# Reshaping a minibinder against RadC

An arginine on the DNA repair protein RadC, from Eubacteriales, offers a binder both a positive charge and a long side chain to lean against. Here a 64-residue minibinder lays two helices across it and the neighbouring hydrophobic surface.

Target sequence: MKINDDFKLNVVSVRLVKEAPILSDIKISNPEAAVQVLGKYLCEMDREVLCVVNLKSDNTPINCTMASMGSLNQSIVSPREIFKASILSNAAHMLLIHNHPSGSLKPSKEDIEITDRLIKLTDLMEIPLLDHIIVGGDEAQYFSMREKGIMLHRRTVFEQDYNNLKFNDSAMVAEKEKSR

Starting binder: MMSLSEYAREAQFRYELLAEAIDAFERGGTEADAARVRREGRNMKRAAREYNRALDEYLRENGQ

Computed backbone of the complex, before any changes:
């Protein structure tokens, strides 16, 4: 064999590969628009799909990645693969969004655990996780962990006591620090 | 760093170190583990920016 590796260019795992885009009727210029477009797409899925939306420092959306597909629980989420994509995208912030095929908007224990796990790591990586959105059903309704006060001080407020919590939209507004 | 493949190898190396640091932090959770994730995260970001810059230049120069 006279051919050596000097004549091969490795196709490396650090390169982003574009997939077919999700088309939008609206301009995708902010995180809310990205969530609306991606949420509509995810609500049609018959499986749980977890997506990461990568954001610029001004929160303009860059792209999204499908971090998990086909799993009914969190066992296959890989933070290293998420960060590889976010770092290669030069992301400054990120969002999580996933669907519940059942239509329920209630976070599972696994949803809370994944969120807490990623809050810790994204803080260390200096690519903060801004929110985790759950979409479901045949309507454009969503559950925002940030809006419901679940994400405070770069962690979830009930990371160790999930089984003792009761979810109620009006009761889930966080007892945040009373900063005036 | 001169060649695109050299930048790609450096970025892959830094990713592997970051992945190991993340795994260690998730197992042990010490402040030393956290400091390692912060450091390797910054190193990987730098390597990725250099690789992306080199890739963009290569594509422009090669009529792509």
């Amino acid at each position: 064999m006279k051919i050596n590796d000097d004549f091969k260019l490795n196709v490396v795992s650090v390169r982003l590969v574009k997939e077919a885009p999700i088309l939008s009727d609206i301009k995708i210029s902010n995180p809310e628009a990205a969530v609306q477009v991606l949420g509509k797409y995810l609500c049609e899925m018959d499986r749980e799909v977890l997506c990461v939306v990568n954001l610029k420092s001004d929160n303009t959306p860059i792209n999204c990645t499908m971090a998990s597909m086909g799993s009914l629980n969190q066992s296959i989420v890989s933070p290293r693969e998420i960060f590889k994509a976010s770092i290669l995208s030069n992301a400054a912030h990120m969002l999580l969004i996933h669907n519940h095929p059942s239509g329920s908007l209630k976070p599972s224990k696994e949803d809370i655990e994944i969120t807490d796990r990623l809050i810790k790591l994204t803080d260390l990586m200096e690519i903060p996780l801004l929110d985790h959105i759950i979409v479901g059903g045949d309507e454009a309704q969503y559950f925002s962990m940030r809006e419901k006060g679940i994400m405070l001080h770069r962690r979830t407020v009930f990371e160790q006591d999930y089984n003792n919590l009761k979810f109620n939209d009006s009761a889930m507004v966080a007892e945040k620090e009373k900063s005036r | 760093m001169m060649s695109l493949s050299e930048y790609a190898r450096e970025a892959q190396f830094r990713y592997e170190l970051l992945a190991e640091a993340i795994d260690a932090f998730e197992r042990g959770g010490t402040e030393a583990d956290a400091a390692r994730v912060r450091r390797e995260g910054r190193n990987m970001k730098r390597a990725a920016r250099e690789y992306n810059r080199a890739l963009d230049e290569y594509l422009r120069e090669n009529g792509q």

That arginine, target Arg80, initially contacts binder Tyr15 and Ala19 and forms a salt bridge with binder Asp23. All structures and binding effects here are computed predictions, not laboratory measurements. Each trial alters the running best, beginning with the starting binder.

## 1. F25L

Binder Phe25, in helix 1, rests against target Leu121 and Leu124. How would F25L change engagement with the target?

Result: Predicted engagement weakens sharply. The binder cannot be placed reliably, suggesting that leucine is too small to replace the ring.

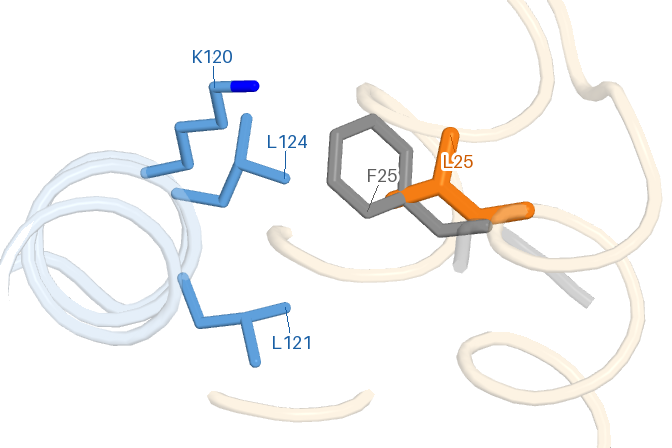
F25L overlaid on the earlier complex, with the old side chain gray, the new orange, and target Lys120, Leu121 and Leu124 blue. Dashes in these pictures mark polar contacts in a single prediction; the text goes by what most predictions agree on, which may be fewer bonds.

## 2. R42N

Binder Arg42, in helix 2, grazes target Glu126. Would ordering R42N give me a better binder?

Result: No, a worse binder is predicted. Asparagine makes no lasting target contact and may forfeit a loose attraction between opposite charges.

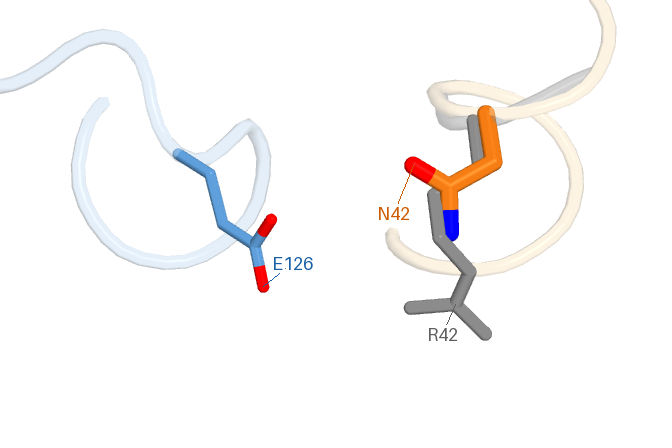
R42N with target Glu126.

## 3. E26S

Binder Glu26, in helix 1, lies against target Arg117 and forms a salt bridge with it. If we introduce E26S, should we expect improvement?

Result: No, expect a decline. Serine only brushes Arg117, and the lost charge pairing is the likely cost.

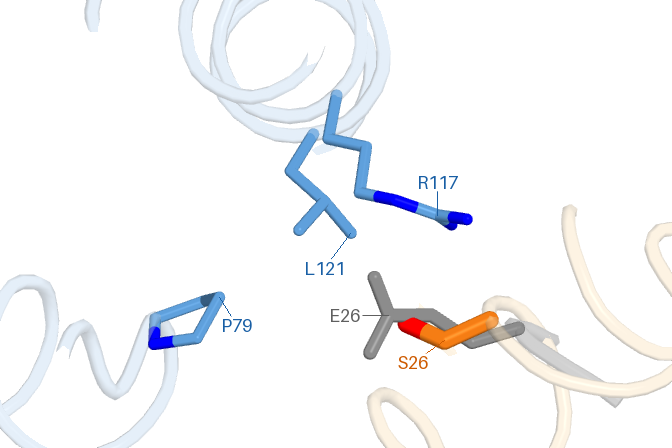
E26S with target Pro79, Arg117 and Leu121.

## 4. M44F

Binder Met44, in helix 2, contacts target Ile87. How would M44F change engagement?

Result: Predicted engagement strengthens, and M44F joins the running best. Phenylalanine reaches target Lys84, Ile87 and Leu88, while binder Tyr15 gains a hydrogen bond to the target's Arg80 backbone. The broad ring probably covers this patch more fully.

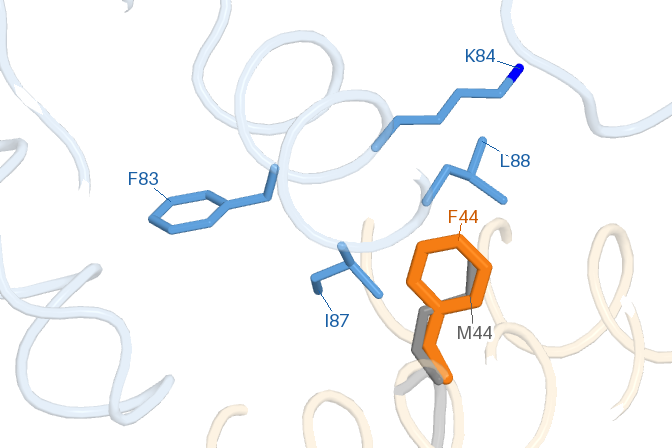
M44F with target Phe83, Lys84, Ile87 and Leu88.

## 5. D56A

Binder Asp56, in helix 2, has no consistent target contact. Would ordering D56A give me a better binder?

Result: Yes, a better binder is predicted, and D56A is carried forward. Alanine also stays off the target, so contacts do not explain the gain. Its greater preference for helices may help.

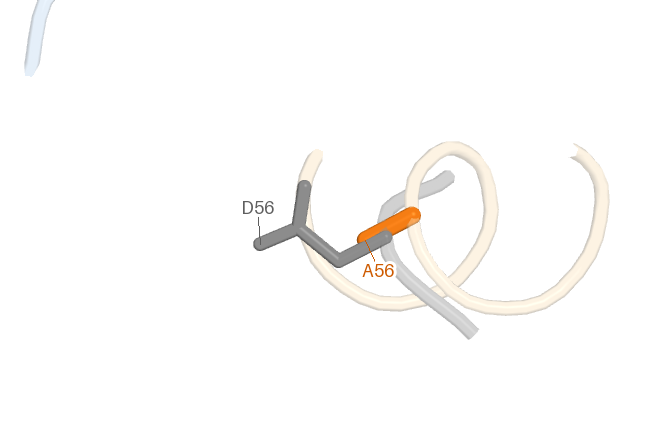
D56A, with no target residue close enough to draw.

## 6. F44M

In the running best, binder Phe44 sits against target Ile87 and Leu88. If we restore methionine with F44M, should we expect improvement?

Result: No, expect a decline. Methionine keeps Ile87 but loses Leu88, again suggesting that the ring's coverage matters. Contacts also shift along helix 1, where binder Ile22 trades target Met125 for Phe83.

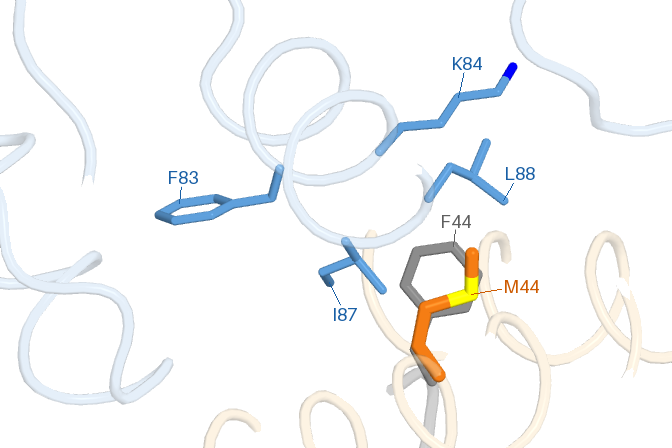
F44M with target Phe83, Lys84, Ile87 and Leu88.

## 7. F44I

Binder Phe44 spans target Ile87 and Leu88. How would F44I, with its branched side chain, change engagement?

Result: Modelled engagement weakens. Isoleucine reaches only Ile87, and among other shifts, binder Ala11 and Gln12 lose target Val14. Hydrophobic character apparently needs the ring's reach to be most useful here.

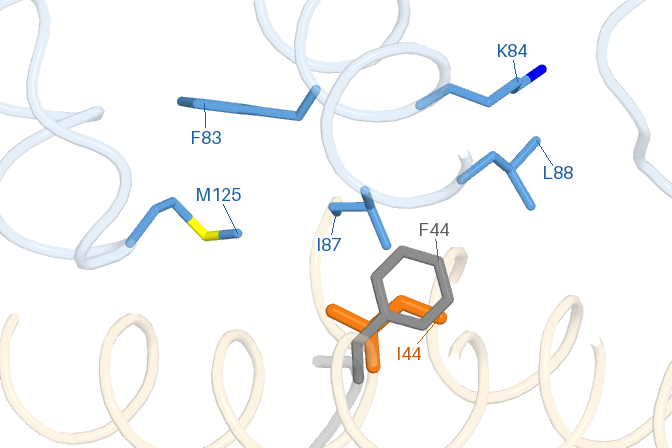
F44I with target Phe83, Lys84, Ile87, Leu88 and Met125.

## 8. I22S

Binder Ile22, in helix 1, nestles among target Arg80, Leu121 and Met125. Would ordering I22S give me a better binder?

Result: No, a far worse binder is predicted. No dependable bound arrangement emerges, probably because small, polar serine leaves a largely hydrophobic space unfilled.

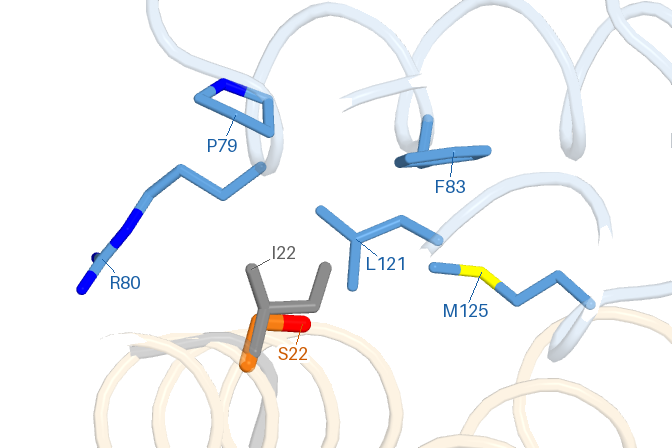
I22S overlaid on the earlier complex, with target Arg80, Phe83, Leu121 and Met125.

## 9. Q12E

Binder Gln12, in helix 1, leans on target Val14. If we introduce Q12E, should we expect improvement?

Result: No, expect no meaningful change, so Gln12 stays. Glutamate gives up Val14 and skims target Lys84. Binder Phe44 gains target Lys84 while binder Phe25 loses target Lys120, and these shifts may balance out.

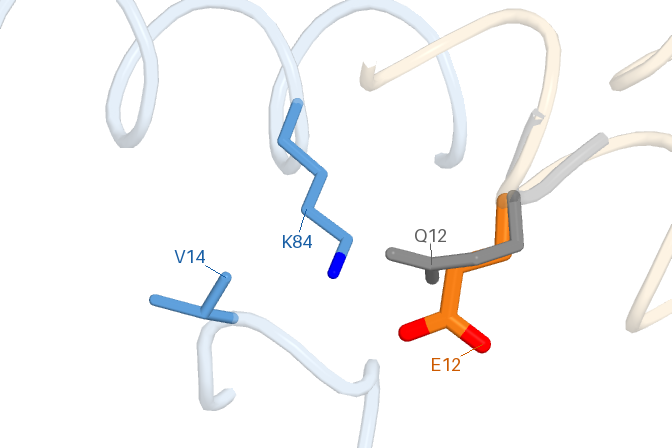
Q12E with target Val14 and Lys84.

## 10. E26R

Binder Glu26 pairs its negative charge with target Arg117. How would E26R change engagement?

Result: Predicted engagement falls steeply. The binder's placement becomes uncertain, plausibly because a salt bridge gives way to repulsion between arginines.

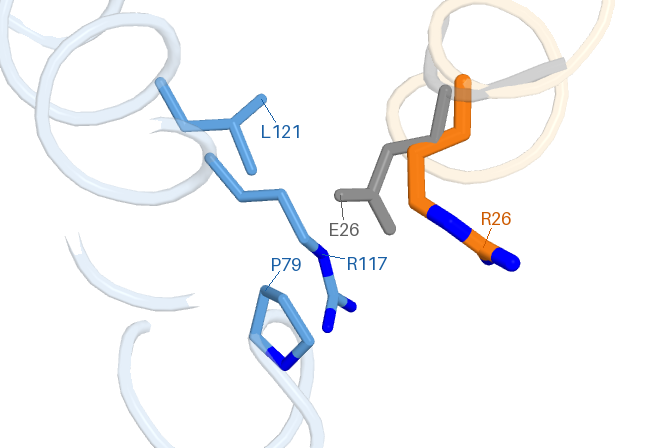
E26R overlaid on the earlier complex, with target Pro79, Arg117 and Leu121.

## 11. E50R

Binder Glu50, in helix 2, makes no sustained contact with the target. Would ordering E50R give me a better binder?

Result: Yes, a better binder is predicted, and E50R enters the running best. Arginine finds no regular target partner either, so contacts leave the gain unexplained. A changed charge balance on the binder is one possibility.

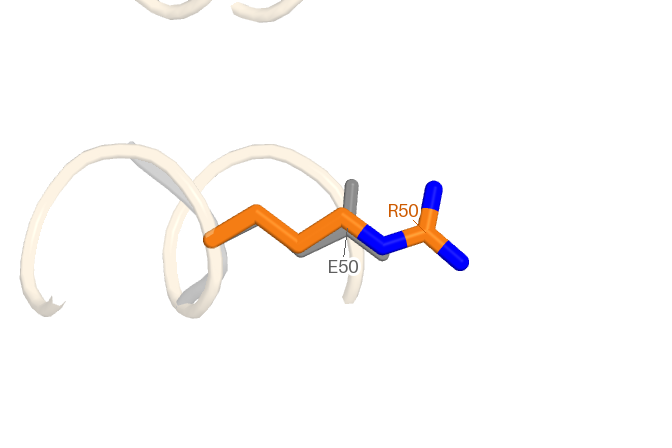
E50R, with no target residue near enough to show.

## 12. N52H

Binder Asn52, in helix 2, hydrogen bonds to the backbone of target Leu88. If we introduce N52H, should we expect improvement?

Result: No, expect a decline. Histidine keeps that bond, so the contacts offer no clear cause. Its bulkier ring may fit less comfortably.

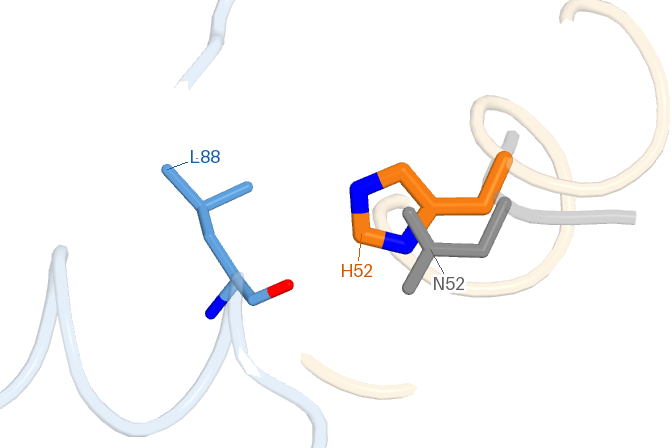
N52H with target Leu88.

## 13. L18K

Binder Leu18, in helix 1, presses against target Met125. How would L18K change engagement?

Result: Modelled engagement becomes much weaker. The binder sits differently, and its Lys18 has no persistent target contact. Burying a charge against methionine is probably too costly.

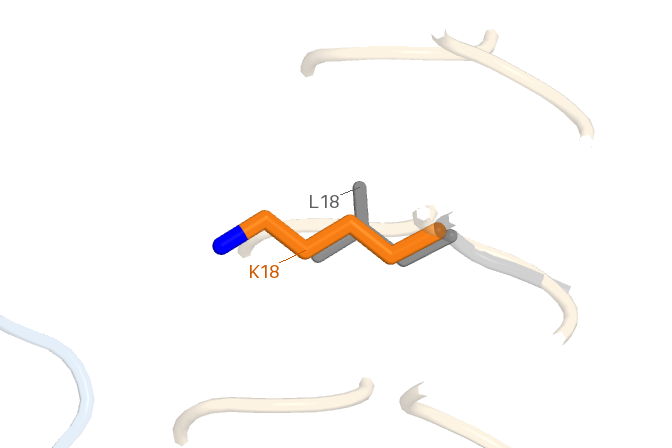
L18K with the old binder overlaid on the new placement and no target residue close enough to draw.

## 14. I22R

Binder Ile22 touches target Arg80, Leu121 and Met125. Would ordering I22R give me a better binder?

Result: No, the prediction is far worse. The binder repositions, leaving its Arg22 without a stable target partner. Together with I22S, this suggests a need for nonpolar bulk here, and target Arg80 may also repel the new charge.

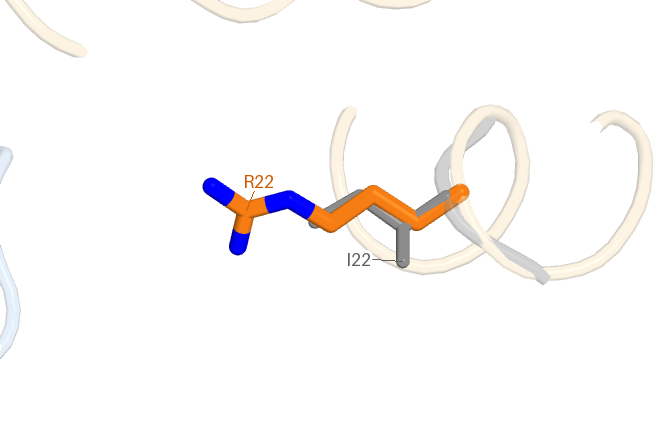
I22R with the old binder overlaid on the new placement and no target residue near enough to show.

## 15. Q12N

Binder Gln12 rests on target Val14. If we shorten it with Q12N, should we expect improvement?

Result: No, expect no meaningful change, and the running best stands. Asparagine still reaches Val14. As with Q12E, the position seems to tolerate modest polar substitutions.

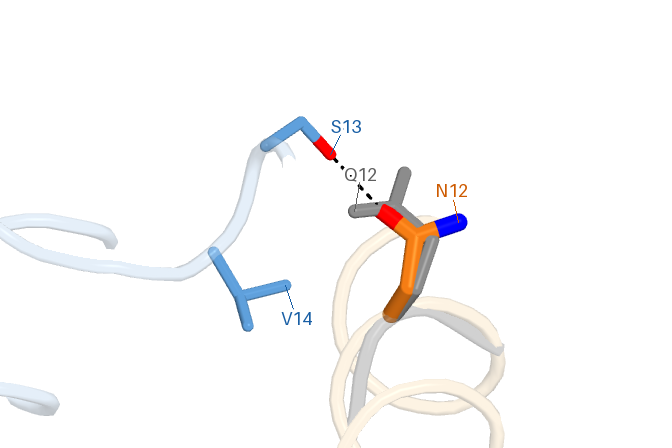
Q12N with the old binder overlaid on the new placement, beside target Ser13 and Val14.

## What does this target want from a binder?

The overall best design carries M44F, D56A and E50R. It is predicted to be far better than the starting binder, with a confidently modelled interface.

Final binder: MMSLSEYAREAQFRYELLAEAIDAFERGGTEADAARVRREGRNFKRAARRYNRALAEYLRENGQ

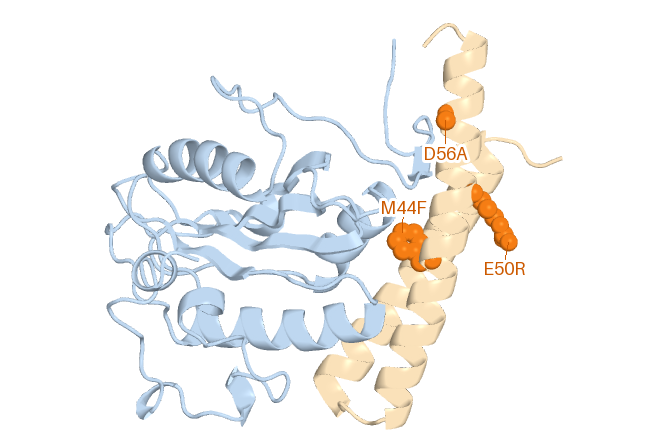
The final complex, with the target pale blue, the binder pale orange, and the M44F, E50R and D56A side chains as orange spheres.

On binder helix 1, the predictions favor hydrophobic Leu18, Ile22 and Phe25 over the target patch formed by Leu121, Leu124 and Met125, with acidic Glu26 facing target Arg117. On helix 2, they favor aromatic Phe44 across target Ile87 and Leu88, and Asn52 at the Leu88 backbone. Outside the main interface, they prefer binder Arg42, Arg50 and Ala56, for less certain reasons.

Binder Tyr15 and Asp23 engage target Arg80, and binder Lys45 hydrogen bonds to the target's Met125 backbone, though no trial tests their importance.

The predictions argue against placing a positive charge at binder positions 18, 22 or 26, trimming 22 or 26 to serine, or exchanging the rings at 25 and 44 for smaller hydrophobic side chains.